Nanobody design against an archaeal PIN family toxin

The target is a putative toxin-antitoxin system toxin component of the PIN family, from Archaea.

Target sequence: MNTETNPDVVLDTNVLVSAALSDGPPYEILSLAEERRIISVTSQPILAELRDVLTRDRLPFTDEQVTDLTAKVSTMSRVIDPDISLTVIDADPDDDKILETAVAGDVEYIVSGDAHLRDLTTHAGIEIYSPTQFLEEIPV

Starting nanobody, numbered sequentially along the chain: QVQLQESGGGLVQAGGSLRLSCAASGNIYGLDIMGWYRQAPGKEREFVAAIDDDGSTFYADSVKGRFTISRDNAKNTVYLQMNSLKPEDTAVYYCASILNDYWGQGTQVTVSS

Computed backbone of the complex, before any changes:
């Protein structure tokens, strides 16, 4: 557990994508990470998923916008490579990378818009919030 | 699995309004960013609008100021209010989960001069 006042947080891919689309709560949380008010913890699997989602035909991002966002997230975050086979974590297979990163990073929070993850509320001592809940509950 | 069903399409004169609905059913967890897309005959499908679980919205430049996306979580329904319609808005409109591969079957919107 981080003993400093700036919490370690994993931002789910959906939060990162929403932050690119509009300036609502996910955008505000990304701004907090840019300002070092929270410490973003991420991993290569999450960065790879972010890149994949941003380049899909259904989203109107240019190659430059994809590159700029993924570089920003990578450079502002503590990037870890989970070196654990998380046989104890068995959530949604599509979300395993989020939980694996959070456990391996020993973070305090996960922020996700995914109802499946949020319905867990906590996992391995890590609290899971929606973007709006995070902004309401965590004084910054 | 999730099923998405669009409704509200039809024929309308230029300058008119329509409201599209997208009802989601089935196993609905995982649907955090919803969107509207459209496809005119002979053209590629294009993005129209998106809304996330927190209610934040994003619009294609071609519809900004004329279209409004909204959602009613109690009804598991997403809406697209289309005002000041133009003939170039004529297309089949699709509802989709942006992060997942769930699509509706589409509803036709035809805007006449």
């Amino acid at each position: 557990m981080n003993t400093e006042t700036n919490p370690d947080v994993v931002l789910d891919t959906n939060v990162l994508v929403s932050a690119a689309l509009s300036d609502g709560p996910p955008y505000e949380i990304l701004s907090l990470a840019e300002e070092r008010r929270i410490i973003s913890v991420t991993s290569q699997p999450i960065l790879a998923e972010l890149r994949d989602v941003l380049t899909r035909d259904r989203l109107p991002f240019t190659d430059e916008q994809v590159t700029d966002l993924t570089a920003k997230v990578s450079t502002m975050s503590r990037v870890i490579d989970p070196d654990i086979s998380l046989t104890v974590i068995d959530a949604d297979p599509d979300d395993d990378k989020i939980l694996e990163t959070a456990v391996a990073g020993d973070v305090e929070y996960i922020v996700s818009g995914d109802a499946h993850l949020r319905d867990l509320t906590t996992h391995a001592g890590i609290e899971i919030y929606s973007p709006t809940q995070f902004l309401e509950e965590i004084p910054v | 699995q999730v099923q998405l069903q669009e409704s509200g399409g039809g024929l309308v004169q230029a300058g008119g309004s329509l409201r599209l609905s997208c009802a989601a059913s089935g196993n609905i967890y995982g649907l955090d960013i919803m969107g509207w897309y459209r496809q005119a005959p002979g053209k590629e499908r294009e993005f129209v609008a998106a809304i996330d679980d927190d209610g934040s919205t994003f619009y294609a430049d071609s519809v900004k100021g004329r279209f409004t996306i909204s959602r009613d979580n109690a009804k598991n329904t997403v809406y697209l209010q289309m005002n000041s319609l133009k003939p170039e808005d004529t297309a089949v409109y699709y509802c989709a989960s942006i992060l997942n591969d769930y699509w509706g079957q589409g509803t036709q919107v035809t805007v006449s001069s």

All structures here are predicted, and each mutation's effect is inferred by computation rather than measured.

1. Tyr29Gly in CDR1 and Leu99Ile in CDR3 together are predicted to strengthen binding greatly. Tyr29 rests against the target's Ala115 and His116, which glycine only grazes. Ile99 keeps leucine's packing with target Asn14 and Val53 and adds Val17, though the backbone hydrogen bond to Arg56 is absent from this model. Binder Ile33 also reaches target Ser18. Less bulk at 29 or a better hydrophobic fit at 99 could be responsible. Both mutations enter the template, the best design so far.

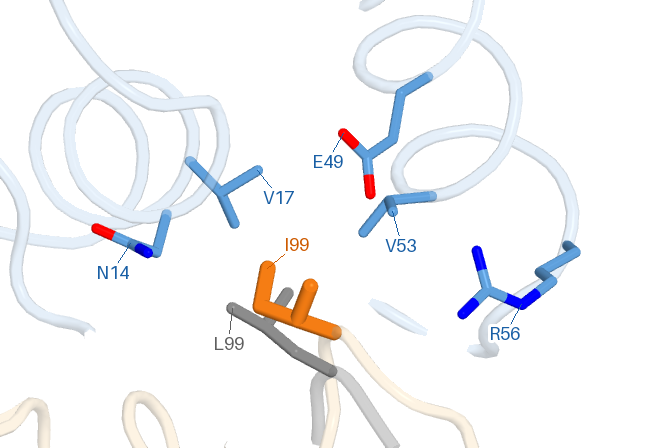
Leu99Ile beside target Asn14, Val17 and Val53, with the old side chain gray, the new one orange and target residues blue. The close-ups each come from a single predicted structure, whose polar contacts are dashed; the description keeps to bonds found in a majority of the models.

2. Asp54Glu in CDR2 has a positive predicted effect. Aspartate lies against target Pro131 and hydrogen-bonds to Thr132. Glutamate keeps these contacts, packs against Thr132, and adds hydrogen bonds to Ser130 and the Thr132 backbone. Its extra methylene probably brings the carboxylate within reach of these donors. Although binder Asp52 loses its packing with target Ser18, Glu54 joins the template.

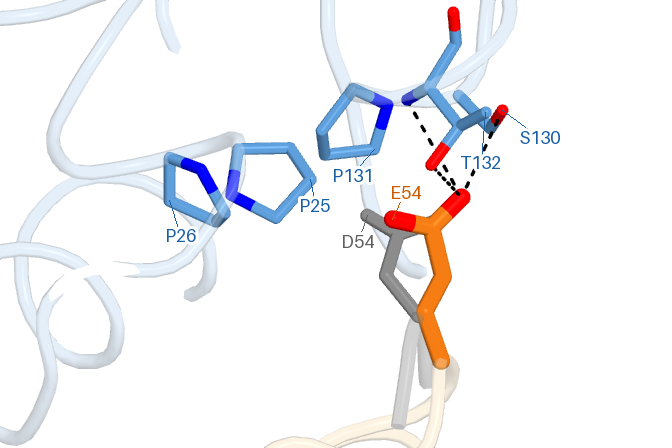
Asp54Glu with target Ser130, Pro131 and Thr132.

3. Gly29Phe is predicted to weaken binding. In the current template, the Gly29 backbone hydrogen-bonds to the backbone of target Ala115, whereas phenylalanine finds no consistent partner. Binder Asp32 also loses its hydrogen bond and packing with target Asn14. The ring may keep CDR1 from settling against the surface. Gly29 stays.

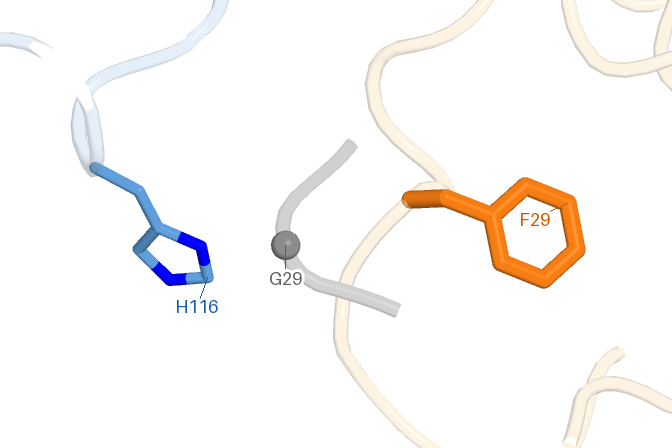
Gly29Phe near target His116.

4. For Gly30Val, also in CDR1, the predicted effect is negative. Glycine only brushes target Asp114 and His116. Valine packs against target Asp92 and His116, and binder Asn27 gains a hydrogen bond to that histidine. These added contacts do not explain the result; the loop may need glycine's backbone freedom. The template is unchanged.

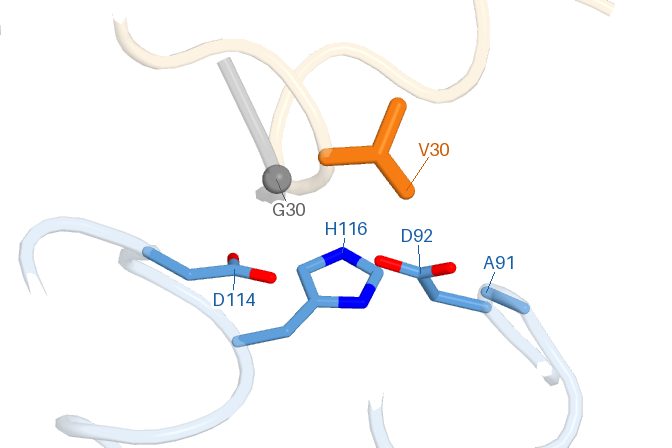
Gly30Val with target Asp92, Asp114 and His116.

5. Asp32Asn in CDR1 with Ala50Lys in CDR2 is predicted to destabilize the complex severely. In the template, Asp32 hydrogen-bonds to target Asn14, and Ala50 lightly touches target Leu21. The variant cannot be placed reliably on the target, so its contacts are unknown. A long, charged lysine beside leucine is a plausible problem, but losing the charge at 32 could also matter. Neither mutation is kept.

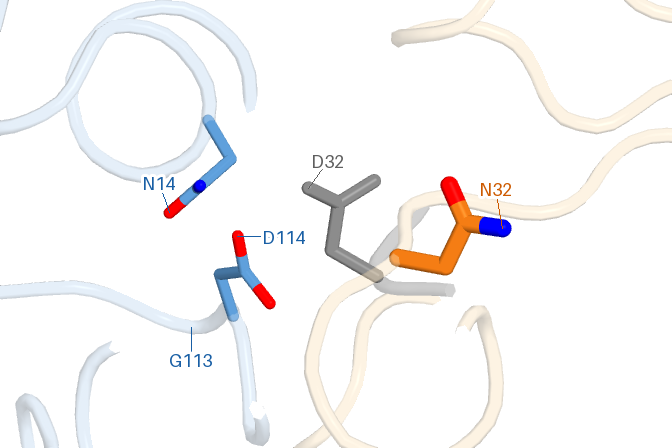
Asp32Asn, overlaid on the template's pose, with target Asn14, Gly113 and Asp114.

6. Ile98Val in CDR3 leaves predicted binding about the same. Both side chains rest on target Leu59, although the variant lacks the backbone hydrogen bond from 98 to target Arg56. A smaller branched aliphatic residue appears sufficient here. With nothing gained, the template retains Ile98.

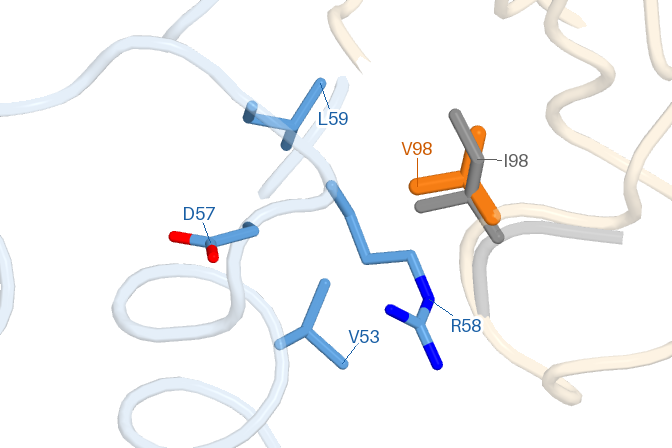
Ile98Val with target Val53, Arg58 and Leu59.

7. Gly30Asp and Ala50Phe have a strongly negative predicted effect. Asp30 puts a negative charge close to target Asp92, where glycine had none. Phe50 extends alanine's slight contact into packing with target Leu21, Leu59 and Pro60, but binder Phe47 comes away from Leu59, and binder Asp32 from target Asn14. Charge repulsion, crowding or both may be at work. The pair is dropped.

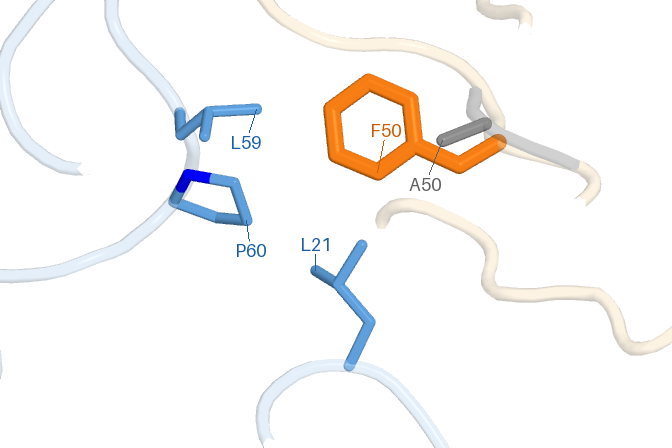
Ala50Phe with target Leu21, Leu59 and Pro60.

8. Combining Phe58Asn in CDR2 with Ile99His is predicted to weaken binding substantially. Phe58 covers target Leu21 and Pro60; asparagine stays against Leu21 and hydrogen-bonds to its backbone, but gives up Pro60. His99 trades packing with target Asn14, Val17 and Val53 for contact with Glu49, including a hydrogen bond. The new polar interactions seem a poor replacement for buried hydrophobic surface, and the template stands.

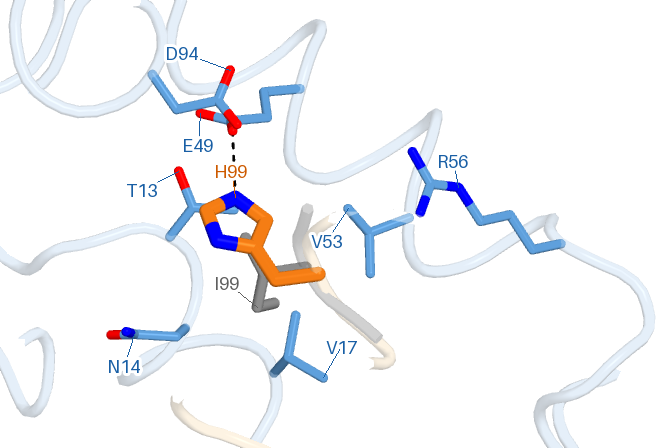
Ile99His with target Asn14, Val17, Glu49 and Val53.

9. With Phe58Ser and Ile99Trp, the predicted effect is large and negative. Serine, like asparagine, bonds to the backbone of target Leu21 and leaves Pro60. Tryptophan retains isoleucine's partners and adds target Thr13, yet binder Asp32 and Ile33 no longer pack against target Asn14, nor binder Phe47 against target Leu59. The indole may displace its neighbors, though its effect cannot be separated from the loss of Phe58. Both are discarded.

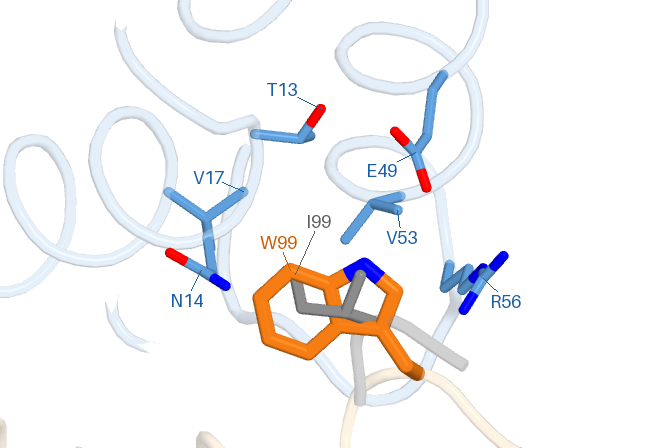
Ile99Trp with target Thr13, Asn14, Val17 and Val53.

10. Asp53Tyr and Ser56Asn, both in CDR2, are predicted to be roughly neutral. Position 53 shifts its packing from target Gly113 to Arg118, while either residue at 56 merely skims target Ser22, Gly24 and Pro25. Binder Asp32 loses its hydrogen bond to target Asn14, suggesting that this bond alone is not decisive. This step is not carried forward.

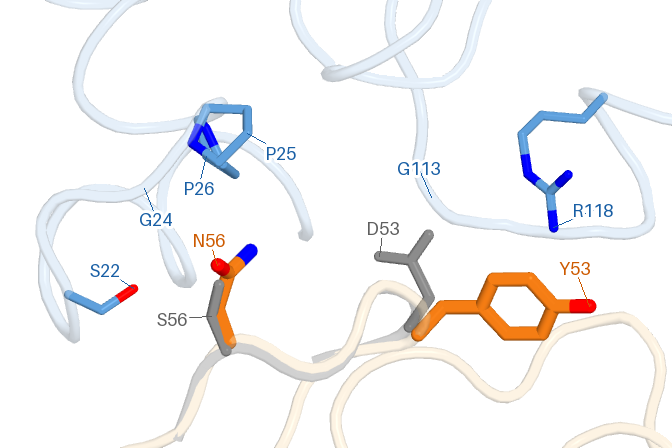
Asp53Tyr and Ser56Asn with target Ser22, Pro25, Gly113 and Arg118.

11. Ser56Gly plus Ile99Tyr is predicted to destabilize the complex markedly. Position 56 remains peripheral. Tyr99 reaches target Thr13 and hydrogen-bonds to Glu49, but loses Val17 and the backbone bond to Arg56. As with tryptophan, binder Asp32 and Ile33 lose their packing against target Asn14. Extra contacts from binder Asp52 and Glu54 apparently do not compensate. A ring may fit poorly at 99, though the pairing leaves this uncertain. The template holds.

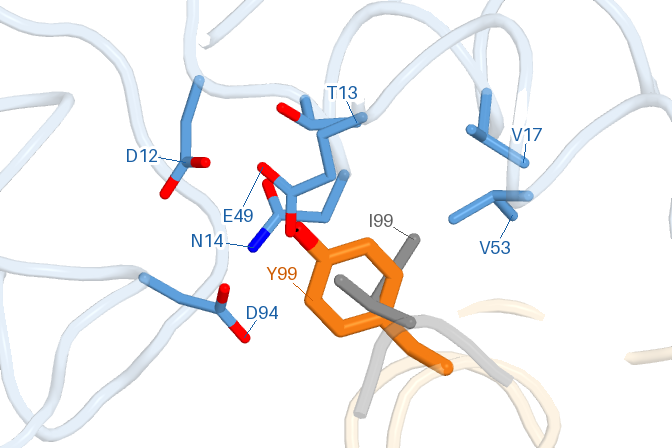
Ile99Tyr with target Thr13, Asn14, Val17, Glu49 and Val53.

12. Ile98Phe is predicted to weaken binding sharply. Phenylalanine preserves the contacts with target Leu59 and Arg56 and adds Leu21 and Arg58. Meanwhile, binder Asp32 and Ile33 disengage from target Asn14. Since valine is tolerated, excess bulk that disturbs CDR1 is the likely cause. Ile98 remains.

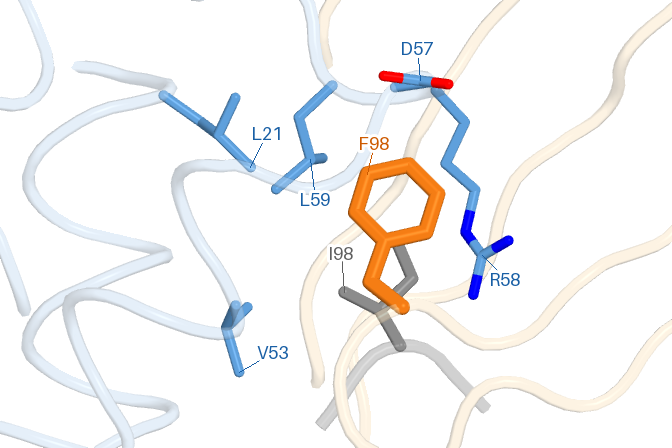
Ile98Phe with target Leu21, Arg58 and Leu59.

13. The CDR1 pair Gly30Phe and Ile33Leu has a negative predicted effect. Phe30 makes no lasting contact in place of glycine's faint ones. Ile33 spans target Asn14, Val17 and Ser18, whereas leucine holds only Val17, and binder Phe58 shifts from target Pro60 to Ser22. Isoleucine's branching may suit this helix better, but replacing Gly30 is already costly by itself in step 4. Neither is adopted.

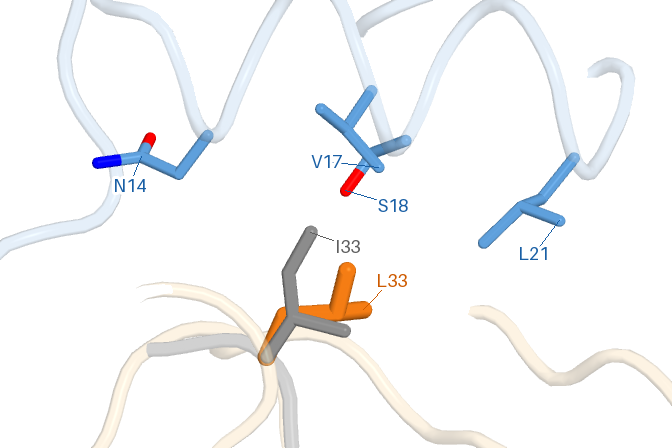
Ile33Leu with target Asn14, Val17 and Ser18.

14. Glu54Phe is predicted to destabilize the complex greatly. The ring lies against target Pro26 and Pro131 but cannot form glutamate's hydrogen bonds to Ser130 and Thr132. Binder Asp32 and Asp53 also lose target Asn14 and Gly113, respectively. Together with step 2, this suggests that the site rewards a well-placed hydrogen-bond acceptor over hydrophobic packing. The template keeps Glu54.

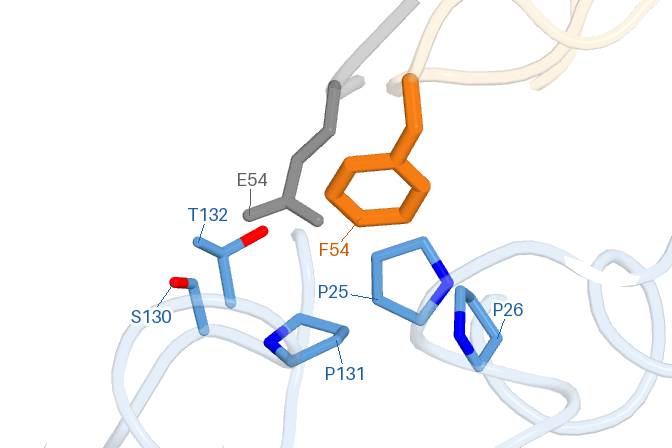
Glu54Phe with target Pro26, Ser130, Pro131 and Thr132.

15. Gly29Ser makes little difference to predicted binding. Serine exchanges glycine's backbone hydrogen bond to target Ala115 for packing against His116. Set beside the phenylalanine result, this suggests that small size matters more than that particular bond. Glycine is retained.

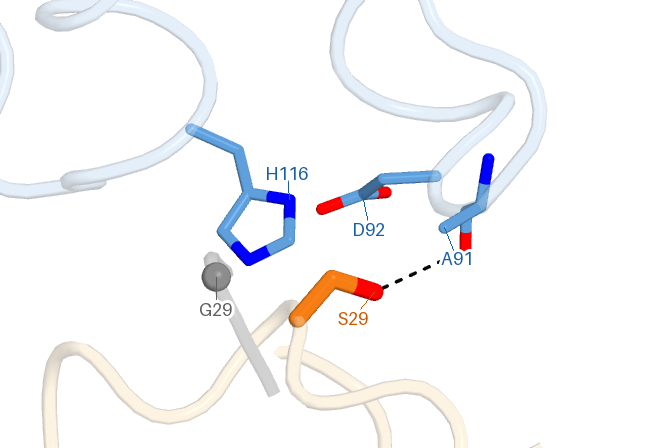
Gly29Ser with target Ala91, Asp92 and His116.

16. For Asp52Ser with Asp53Gln in CDR2, the predicted effect is strongly negative. Their own contacts explain little: residue 52 still grazes target Ser18, and 53 still rests on target Gly113. However, binder Glu54 loses its hydrogen bonds to target Ser130 and the Thr132 backbone, along with its Thr132 packing. One or both aspartates may help position Glu54, more plausibly Asp52, given the tolerance at 53 in step 10. The template is unchanged.

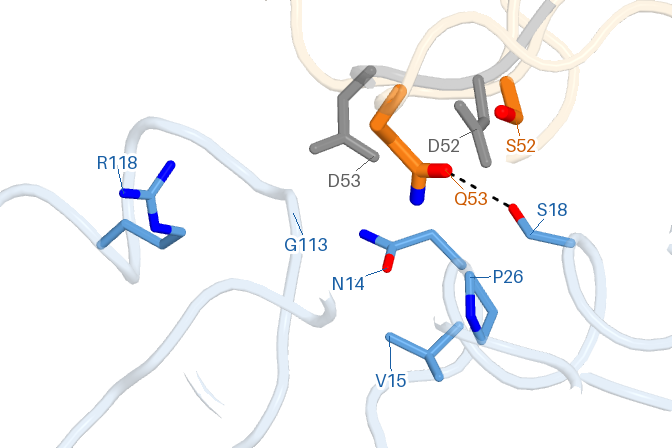
Asp52Ser and Asp53Gln with target Ser18, Pro26, Gly113 and Arg118.

The best design is the template from step 2. It carries Tyr29Gly, Asp54Glu and Leu99Ile, has a confidently modelled interface, and is predicted to bind much more strongly than the starting nanobody.

Final sequence: QVQLQESGGGLVQAGGSLRLSCAASGNIGGLDIMGWYRQAPGKEREFVAAIDDEGSTFYADSVKGRFTISRDNAKNTVYLQMNSLKPEDTAVYYCASIINDYWGQGTQVTVSS

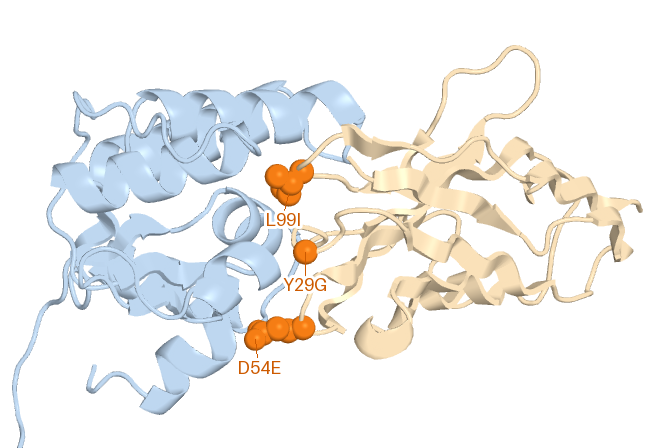
The whole final complex, with the target pale blue, the binder pale orange and side chains that differ from the start as orange spheres.

Against this target, the predictions favor compact hydrophobic packing alongside a polar anchor. Branched aliphatic binder residues supply much of the packing: Ile33 and Ile99 meet the target helix at Asn14 and Val17, with Ile99 also reaching Val53, while isoleucine or valine at 98 covers target Leu59. Binder Phe47, in the framework, and Phe58 cover the target patch of Leu21, Leu59 and Pro60. The anchor is binder Glu54, long enough to hydrogen-bond to target Ser130 and Thr132. The favored binder also has a small residue at 29, glycine at 30, and aspartates at 32 and 52, while 53 and 56 appear more permissive.

The predictions disfavor phenylalanine at binder positions 29, 54 and 98, and valine at 30. With less certainty, because the mutations come in pairs, they also disfavor rings at 99, large residues at 50, small polar residues at 58, and a negative charge near target Asp92. Added bulk often gains local contacts at the expense of those the neighboring residues already make.